Side-chain substitutions in a nanobody directed at CutA

The target was the divalent-cation tolerance protein CutA from a Gemmatimonadota bacterium. The site considered here spanned helices, strands and loops, and mixed acidic side chains with aromatic and aliphatic ones.

Target sequence: MPGTEVVTVFVTAPGKEPALALARQVVEESLAACGNVIPNVTSVFRWDEKVNVEEEVLLMLKTSAVKSPALIARVAELHTYEVPEVLSVPVEDGFGPYLDWVHECTSGEAPPAPSVEKFDGRQ

The binder was a nanobody of 117 residues, numbered sequentially along the chain rather than by an antibody scheme.

Starting sequence: EVQLVESGGGLVQPGRSLTLSCAASGSITSSNTMGWYRQAPGKQRELVAAIKNTVTIYADSVKGRFTISRDNAKNSIYLQMNSLRPEDTALYYCARFGVRSLSQAYWGQGTQVTVSS

Folding the sequences together gives this model.
């Protein structure tokens, strides 16, 4: 089934502070509506012909499908790693007012009149 | 191999300023991410500031007070620390950040900054 035209972009970061800095910047630039910083992630990966285990932080960003390429590029530019993990996953379905809010936050223009109840996402 | 040498740490009173320097030896380009981490006793090492090409990034706790800069001719980066607070007390490390993870980073020996009255 076609998605919502909303994506979640997953980013791993070396710690909470770099993850927060990324999230703040891309939200301020209207490239993402929201970011969640999830600490205590254990990353397992092959590097230098061995399996490595490291503690990292996961950042989940929500944005429109239209803005996803710009968000990915901007996160990679801002990220402290040279080749960071930045992956988008489509959102198949969701709560309509939240999805509308994501589109409004990432439109870059004054939002149109909502087709449903307006939602600003603050709590 | 890359070697990083920090300098400029010291003991200062709250509200004062310091400039940290980090000279790199070896192959460093402007596209490599360089920056500063700090570690206070009993705490985890935390990002302070980073620079990659012309893009700068700052931890929230230092934004507006600290400024990172790069001098490519001297193969060096700097951290200007203004309005210092006791909670800025830490060992400050220069780093060349890793390709895919922090464990691949090159680190300097660290320079101590102590802010106390």
């Amino acid at each position: 089934m076609p998605g919502t035209e909303v994506v979640t972009v997953f980013v791993t970061a070396p710690g909470k502070e770099p993850a927060l800095a990324l999230a703040r910047q891309v939200v301020e630039e209207s490239l993402a509506a929201c970011g969640n910083v999830i600490p205590n992630v254990t990353s397992v990966f092959r590097w230098d012909e061995k399996v490595n285990v490291e503690e990292e932080v996961l950042l989940m960003l929500k944005t429109s499908a239209v803005k996803s390429p710009a968000l990915i590029a901007r996160v990679a530019e801002l990220h402290t790693y040279e080749v960071p993990e930045v992956l988008s996953v489509p959102v198949e379905d969701g709560f309509g007012p939240y999805l509308d809010w994501v589109h409004e936050c990432t439109s870059g223009e004054a939002p149109p009149a909502p087709s449903v109840e307006k939602f600003d996402g603050r709590q | 191999e890359v070697q990083l040498v920090e300098s400029g740490g010291g003991l200062v009173q709250p509200g004062r300023s310091l400039t940290l320097s980090c000279a790199a030896s070896g192959s460093i380009t402007s596209s490599n991410t360089m920056g500063w981490y700090r570690q206070a006793p009993g705490k985890q090492r935390e990002l302070v500031a980073a620079i990659k090409n012309t893009v700068t990034i700052y931890a929230d706790s230092v934004k507006g007070r600290f400024t990172i800069s790069r001098d490519n001719a001297k193969n060096s980066i700097y951290l200007q620390m203004n309005s210092l607070r006791p909670e800025d007390t830490a060992l400050y490390y220069c780093a060349r950040f890793g390709v895919r993870s922090l464990s691949q980073a090159y680190w300097g020996q660290g320079t101590q900054v102590t802010v106390s009255s």

All structures and binding effects below were computed, and experiments might show something different. Each variant was compared with the reference, meaning the best design up to that point, which was initially the starting nanobody.

Swapping in Arg96→Tyr and Val99→Ile, both in the binder's CDR3 loop, was predicted to leave it a weaker binder of CutA. One substitution traded a positive charge for an aromatic ring, and the other slightly enlarged a branched side chain. Neither this variant nor the start could be placed reliably on the target, so contacts could not apportion the loss. Both substitutions were dropped.

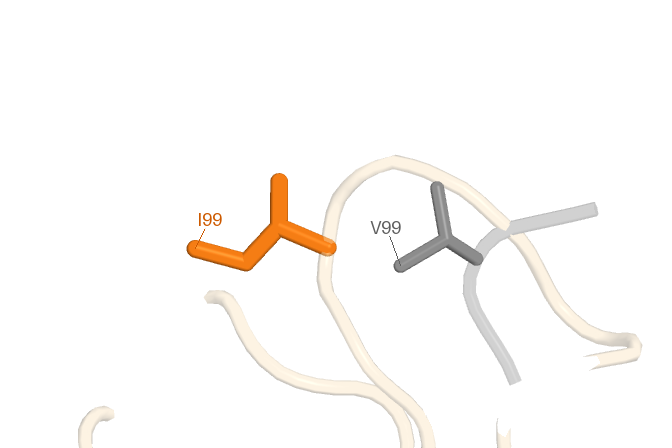
Val99→Ile is shown with the old binder laid onto the new pose, the old side chain gray and the new one orange; target residues, blue in the close-ups, are too distant to be drawn here. Dashes in these pictures mark polar contacts in a single prediction; the text counts only contacts that most of the models share.

The model indicated that Arg96→Lys left binding about as it was. Lysine kept the positive charge at this CDR3 position, which may explain the tolerance, although the binding geometry remained uncertain. The start stayed the reference.

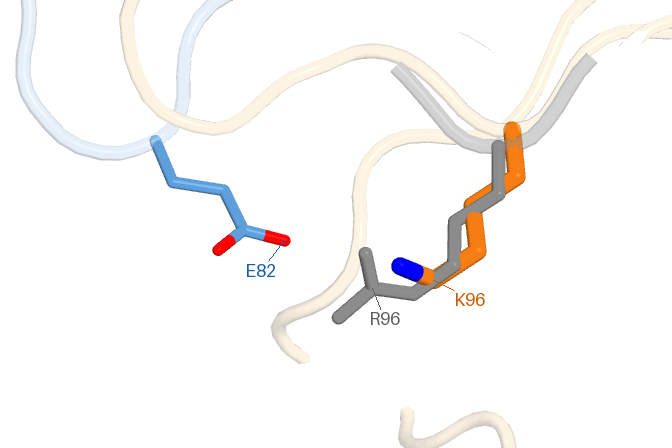
Arg96→Lys is shown with target Glu82.

With Ser101→Asn in CDR3, the binder's engagement with the target was expected to be impaired. A small hydroxyl gave way to a bulkier amide with different hydrogen-bonding geometry, but there was no dependable structure to show why that mattered. Serine was retained.

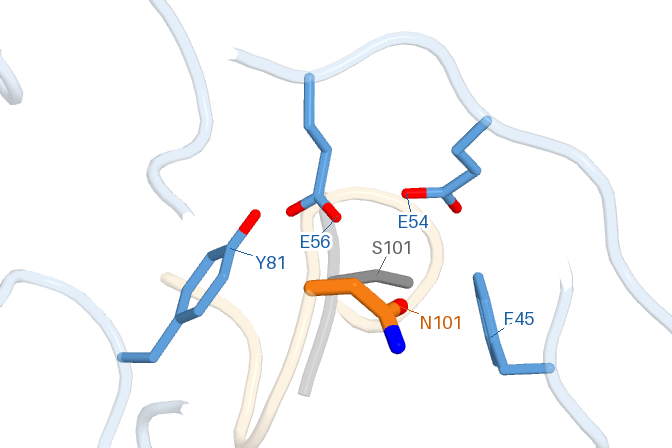
Ser101→Asn is shown with target Phe45, Glu54, Glu56 and Tyr81.

The variant carrying Phe97→Tyr and Arg100→Phe was predicted to bind less avidly than the reference. It added a hydroxyl to one CDR3 ring and replaced a flexible, charged side chain with another ring. Its placement on CutA was unresolved and neither change could be blamed alone, so both were set aside.

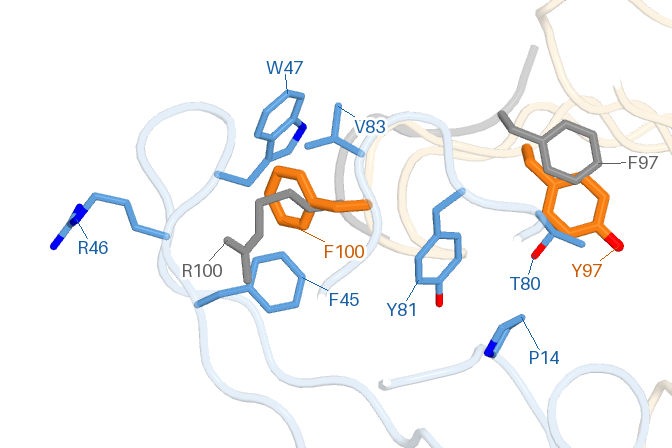
Phe97→Tyr and Arg100→Phe are shown with target residues including Phe45, Trp47, Thr80 and Tyr81.

When the binder took on Arg100→Met, the computed result was essentially no change in binding. Unlike the start, this variant had an interpretable pose, with the methionine lying against target Trp47 and Val83. A flexible nonpolar chain suits such neighbors, but these contacts brought no clear advantage, and arginine stayed.

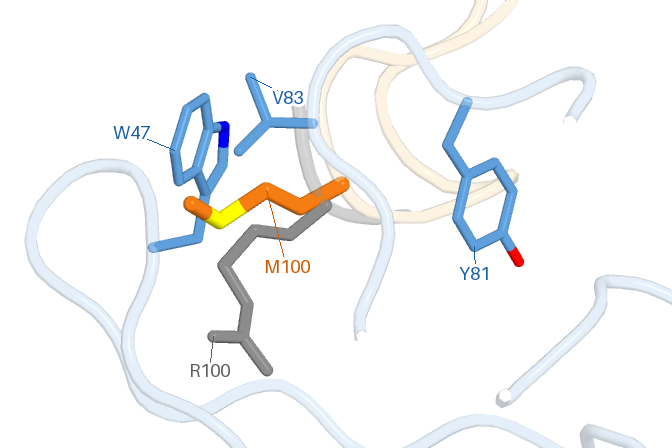
Arg100→Met is shown with target Trp47, Tyr81 and Val83.

With Val99→Ile alone in place, the modelled binder plausibly bound the target about the same. No trustworthy contacts were available for either side chain, and the substitution was not kept. Its neutrality suggested that isoleucine had not been the main liability when paired with Arg96→Tyr.

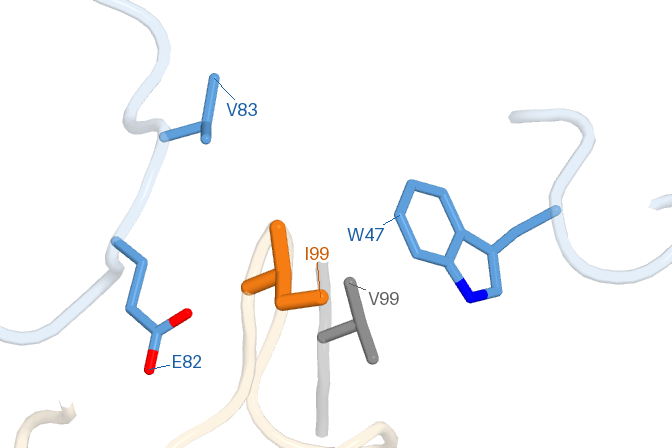
Val99→Ile is shown with target Trp47, Glu82 and Val83.

Introducing Val99→Phe was predicted to give a roughly equally good binder. The pose was again uncertain, but acceptance of a large ring suggested that this binder position was not tightly confined. The reference did not change.

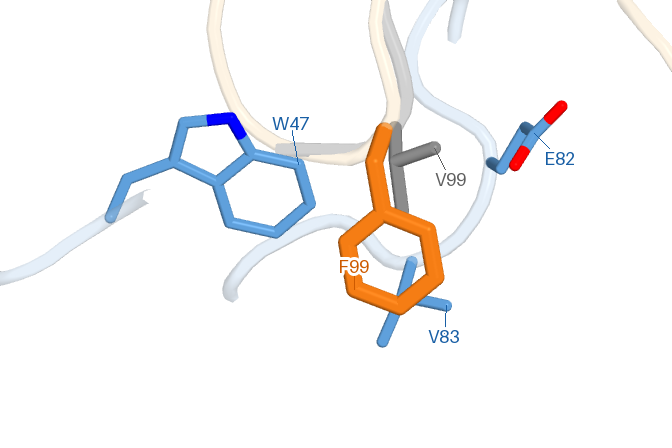
Val99→Phe is shown with target Trp47, Glu82 and Val83.

According to the model, Arg96→Tyr on its own weakened the interface, and it was discarded. This made tyrosine the likely cause of the earlier loss alongside Val99→Ile. Since lysine had been tolerated, binder position 96 appeared to prefer a positive or flexible side chain to a ring, though no reliable contacts were available to test that inference.

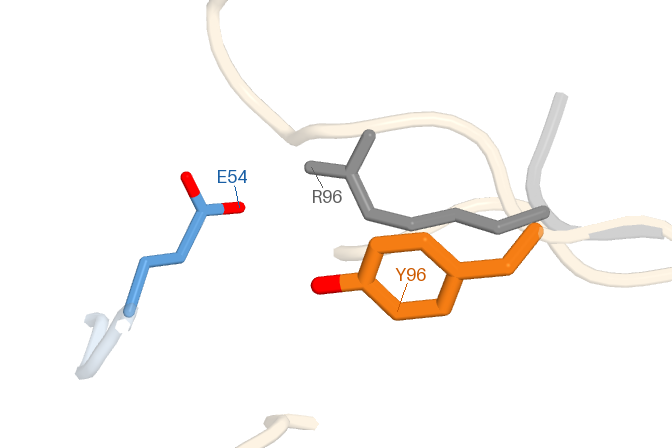
Arg96→Tyr is shown with target Glu54, with the old binder laid onto the new pose.

With Val99→Asp, engagement with the target was expected to be preserved. This variant could be placed on CutA, where the aspartate rested against target Trp47 and Glu82 and its backbone hydrogen-bonded to the backbones of target Glu82 and Val83. Main-chain bonds demand no particular side chain, which may be why isoleucine, phenylalanine and aspartate all fared much like valine. Valine remained in the reference.

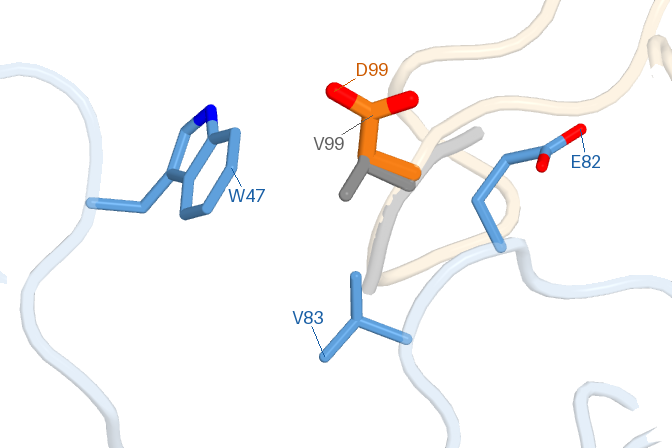
Val99→Asp is shown with target Trp47, Glu82 and Val83.

The Val55→Ala variant, altered in CDR2, was predicted to bind more avidly than the reference. Whereas the valine's contacts had been undefined, the alanine sat against Glu77 in a target helix. A lone methyl group may have let the loop approach the helix more comfortably than a branched side chain could. This variant became the reference, and Ala55 was carried forward.

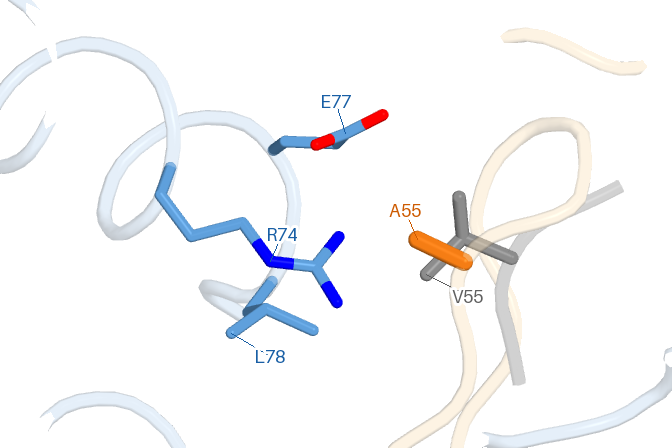
Val55→Ala is shown with target Arg74, Glu77 and Leu78.

When that binder took on Thr33→Ser in CDR1, the computed result was a large improvement in binding. Both threonine and serine touched target Thr80 and hydrogen-bonded to its backbone, so the local contacts did not explain the gain. Elsewhere, binder Lys52 came to rest against target Glu77, while binder Val99 lost its packing against target Glu82. Removing threonine's methyl group while keeping the hydroxyl may have allowed the loops to settle differently without sacrificing the hydrogen bond. Ser33 joined Ala55 in the reference.

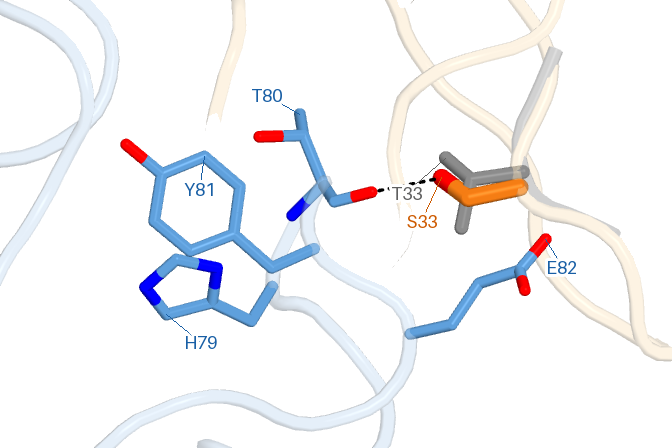
Thr33→Ser is shown with target His79, Thr80, Tyr81 and Glu82.

With Ser33→Asn and Arg100→Asp in place, the modelled binder plausibly bound far worse, and it could no longer be positioned with confidence. In the reference, binder Ser33 had bonded to the backbone of target Thr80, while binder Arg100 had lain against target Phe45 and Trp47 and formed a salt bridge with target Glu56. Aspartate would offer those rings less surface and bring a negative charge toward the glutamate, and asparagine might crowd a position where a smaller residue had helped. Either or both could have caused the loss, and neither was kept.

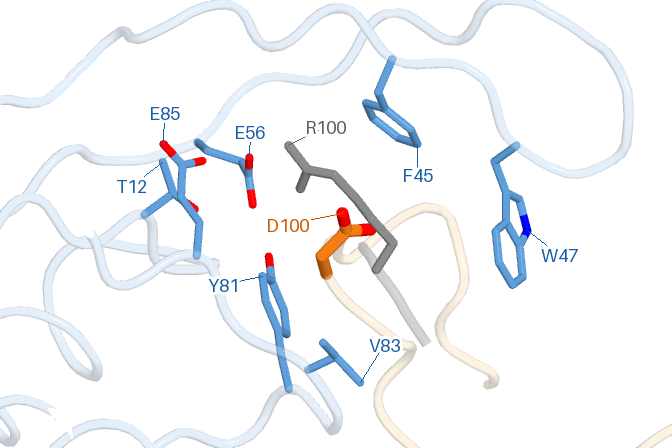
Arg100→Asp is shown with target residues including Phe45, Trp47, Glu56 and Glu85.

Swapping in Leu102→Pro in CDR3 was predicted to leave the nanobody about as good a binder as before. Leucine had touched target Pro14, and proline kept that contact while also reaching target Glu56 and Tyr81. Binder Ser101 gained contact with target Phe45, and the backbone of binder Ser103 bonded to target Glu54. Additional contacts thus did not guarantee better predicted binding, and the reference kept leucine.

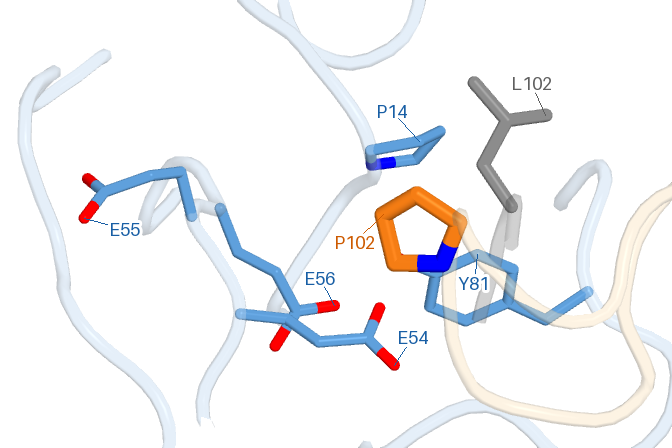
Leu102→Pro is shown with target Pro14, Glu54, Glu55, Glu56 and Tyr81.

The model indicated that Val99→Ile, now combined with Ser33 and Ala55, left the strength of the interface about the same. Like valine, isoleucine lay against target Trp47 and Val83 and made main-chain hydrogen bonds with target Glu82 and Val83. This again pointed to a position that contributed mostly through its backbone. The substitution was not adopted.

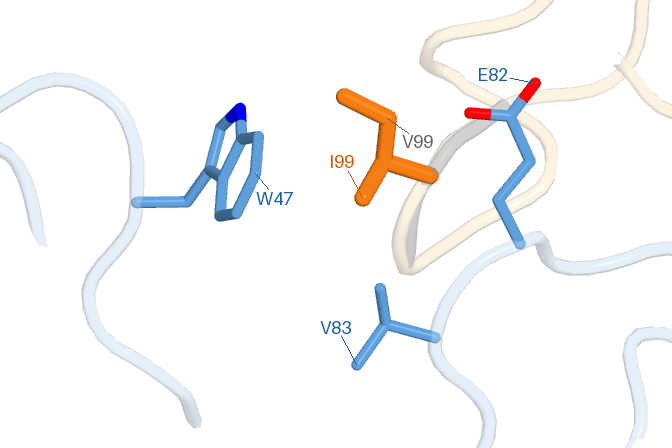
Val99→Ile is shown beside target Trp47, Glu82 and Val83.

With Ile57→Leu in CDR2 and Leu102→Phe in CDR3, the binder's engagement was expected to be enhanced. The contact partners stayed the same: target Ala21, Leu22 and Leu78 for binder position 57, and target Pro14 for binder position 102. Leucine branches farther from the backbone than isoleucine and may have fitted the nonpolar helical patch better, while aromatic rings often stack well against proline. Neither substitution was tested alone, so the credit could not be divided. Both entered the reference.

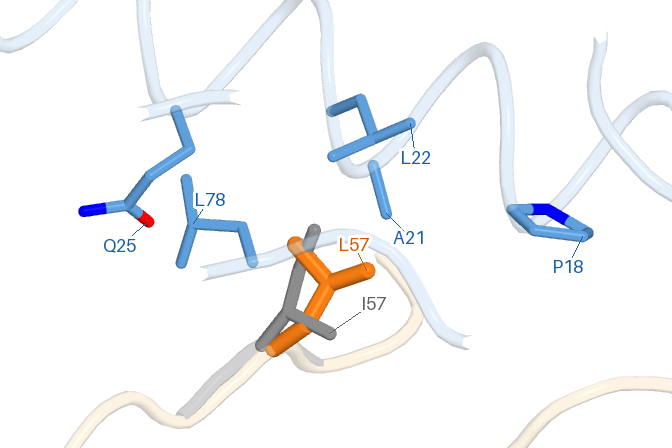
Ile57→Leu is shown with target Pro18, Ala21, Leu22, Gln25 and Leu78.

The Gln104→Asn variant, altered in CDR3, was predicted to bind less avidly than that reference. Glutamine had rested against target Trp47, whereas asparagine, one methylene shorter, only grazed it. Binder Arg100 also lost contact with target Phe45, and a new hydrogen bond from the backbone of binder framework residue Leu47 to target Glu17 apparently did not compensate. Because the amide was conserved, reach seemed to be what mattered. Glutamine was retained.

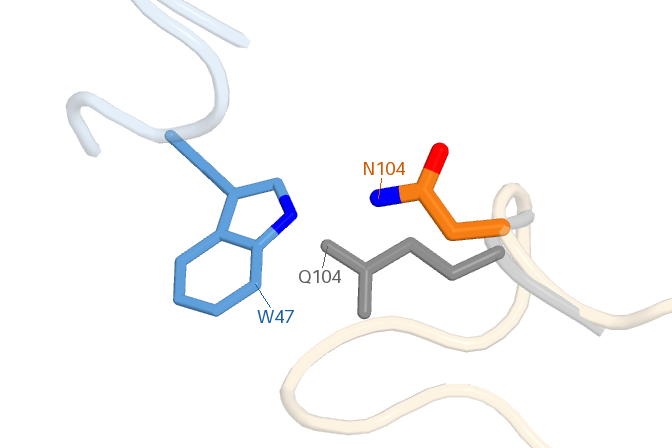
Gln104→Asn is shown with target Trp47.

The best design overall therefore carried Thr33→Ser, Val55→Ala, Ile57→Leu and Leu102→Phe. It was predicted to bind far better than the start, and its interface was modelled with confidence.

Final sequence: EVQLVESGGGLVQPGRSLTLSCAASGSITSSNSMGWYRQAPGKQRELVAAIKNTATLYADSVKGRFTISRDNAKNSIYLQMNSLRPEDTALYYCARFGVRSFSQAYWGQGTQVTVSS

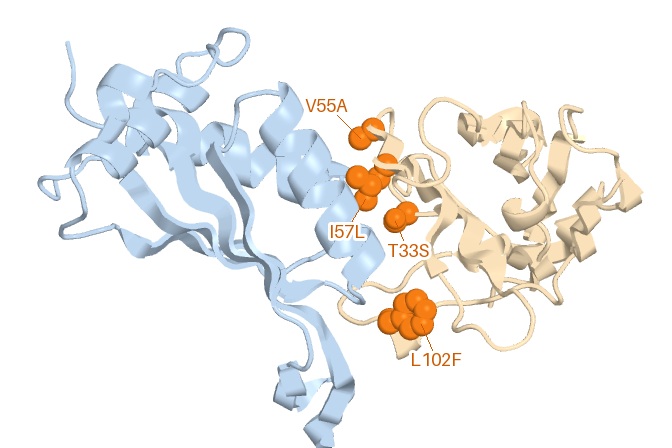
The whole final complex is shown with the target pale blue, the binder pale orange and the side chains that differ from the start as orange spheres.

Taken together, the predictions favored a binder that held the target loop from His79 to Val83 through hydrogen bonds, many of them to its backbone. Binder Ser33 bonded to the main chain of target Thr80, binder Lys52 to that of target Ala76, His79 and Tyr81, and binder Asn32 to target Glu82. Binder Gly98 and Val99 paired backbone to backbone with the same loop, and binder Phe97 lay against target Thr80. Small side chains were preferred at two binder positions in this region, serine at 33 and alanine at 55, whereas position 99 accepted varied chemistry without benefit.

Around that loop, the predictions favored binder Leu57 on the nonpolar helical patch together with binder Phe102 on target Pro14, and a side chain with glutamine's reach at binder position 104 to meet target Trp47. Binder Arg100 offered both packing for the target's aromatic rings and a charge for target Glu56, while binder Ser101 and Ser103 hydrogen-bonded to target Glu54. The binder's framework residues Asp60 and Lys63 formed salt bridges with target Arg24 and Glu28, respectively, though their importance was not tested. In the binder, the predictions argued against tyrosine at 96, asparagine at 101 or 104, the pairing of Tyr97 with Phe100, and most strongly the pairing of Asn33 with Asp100.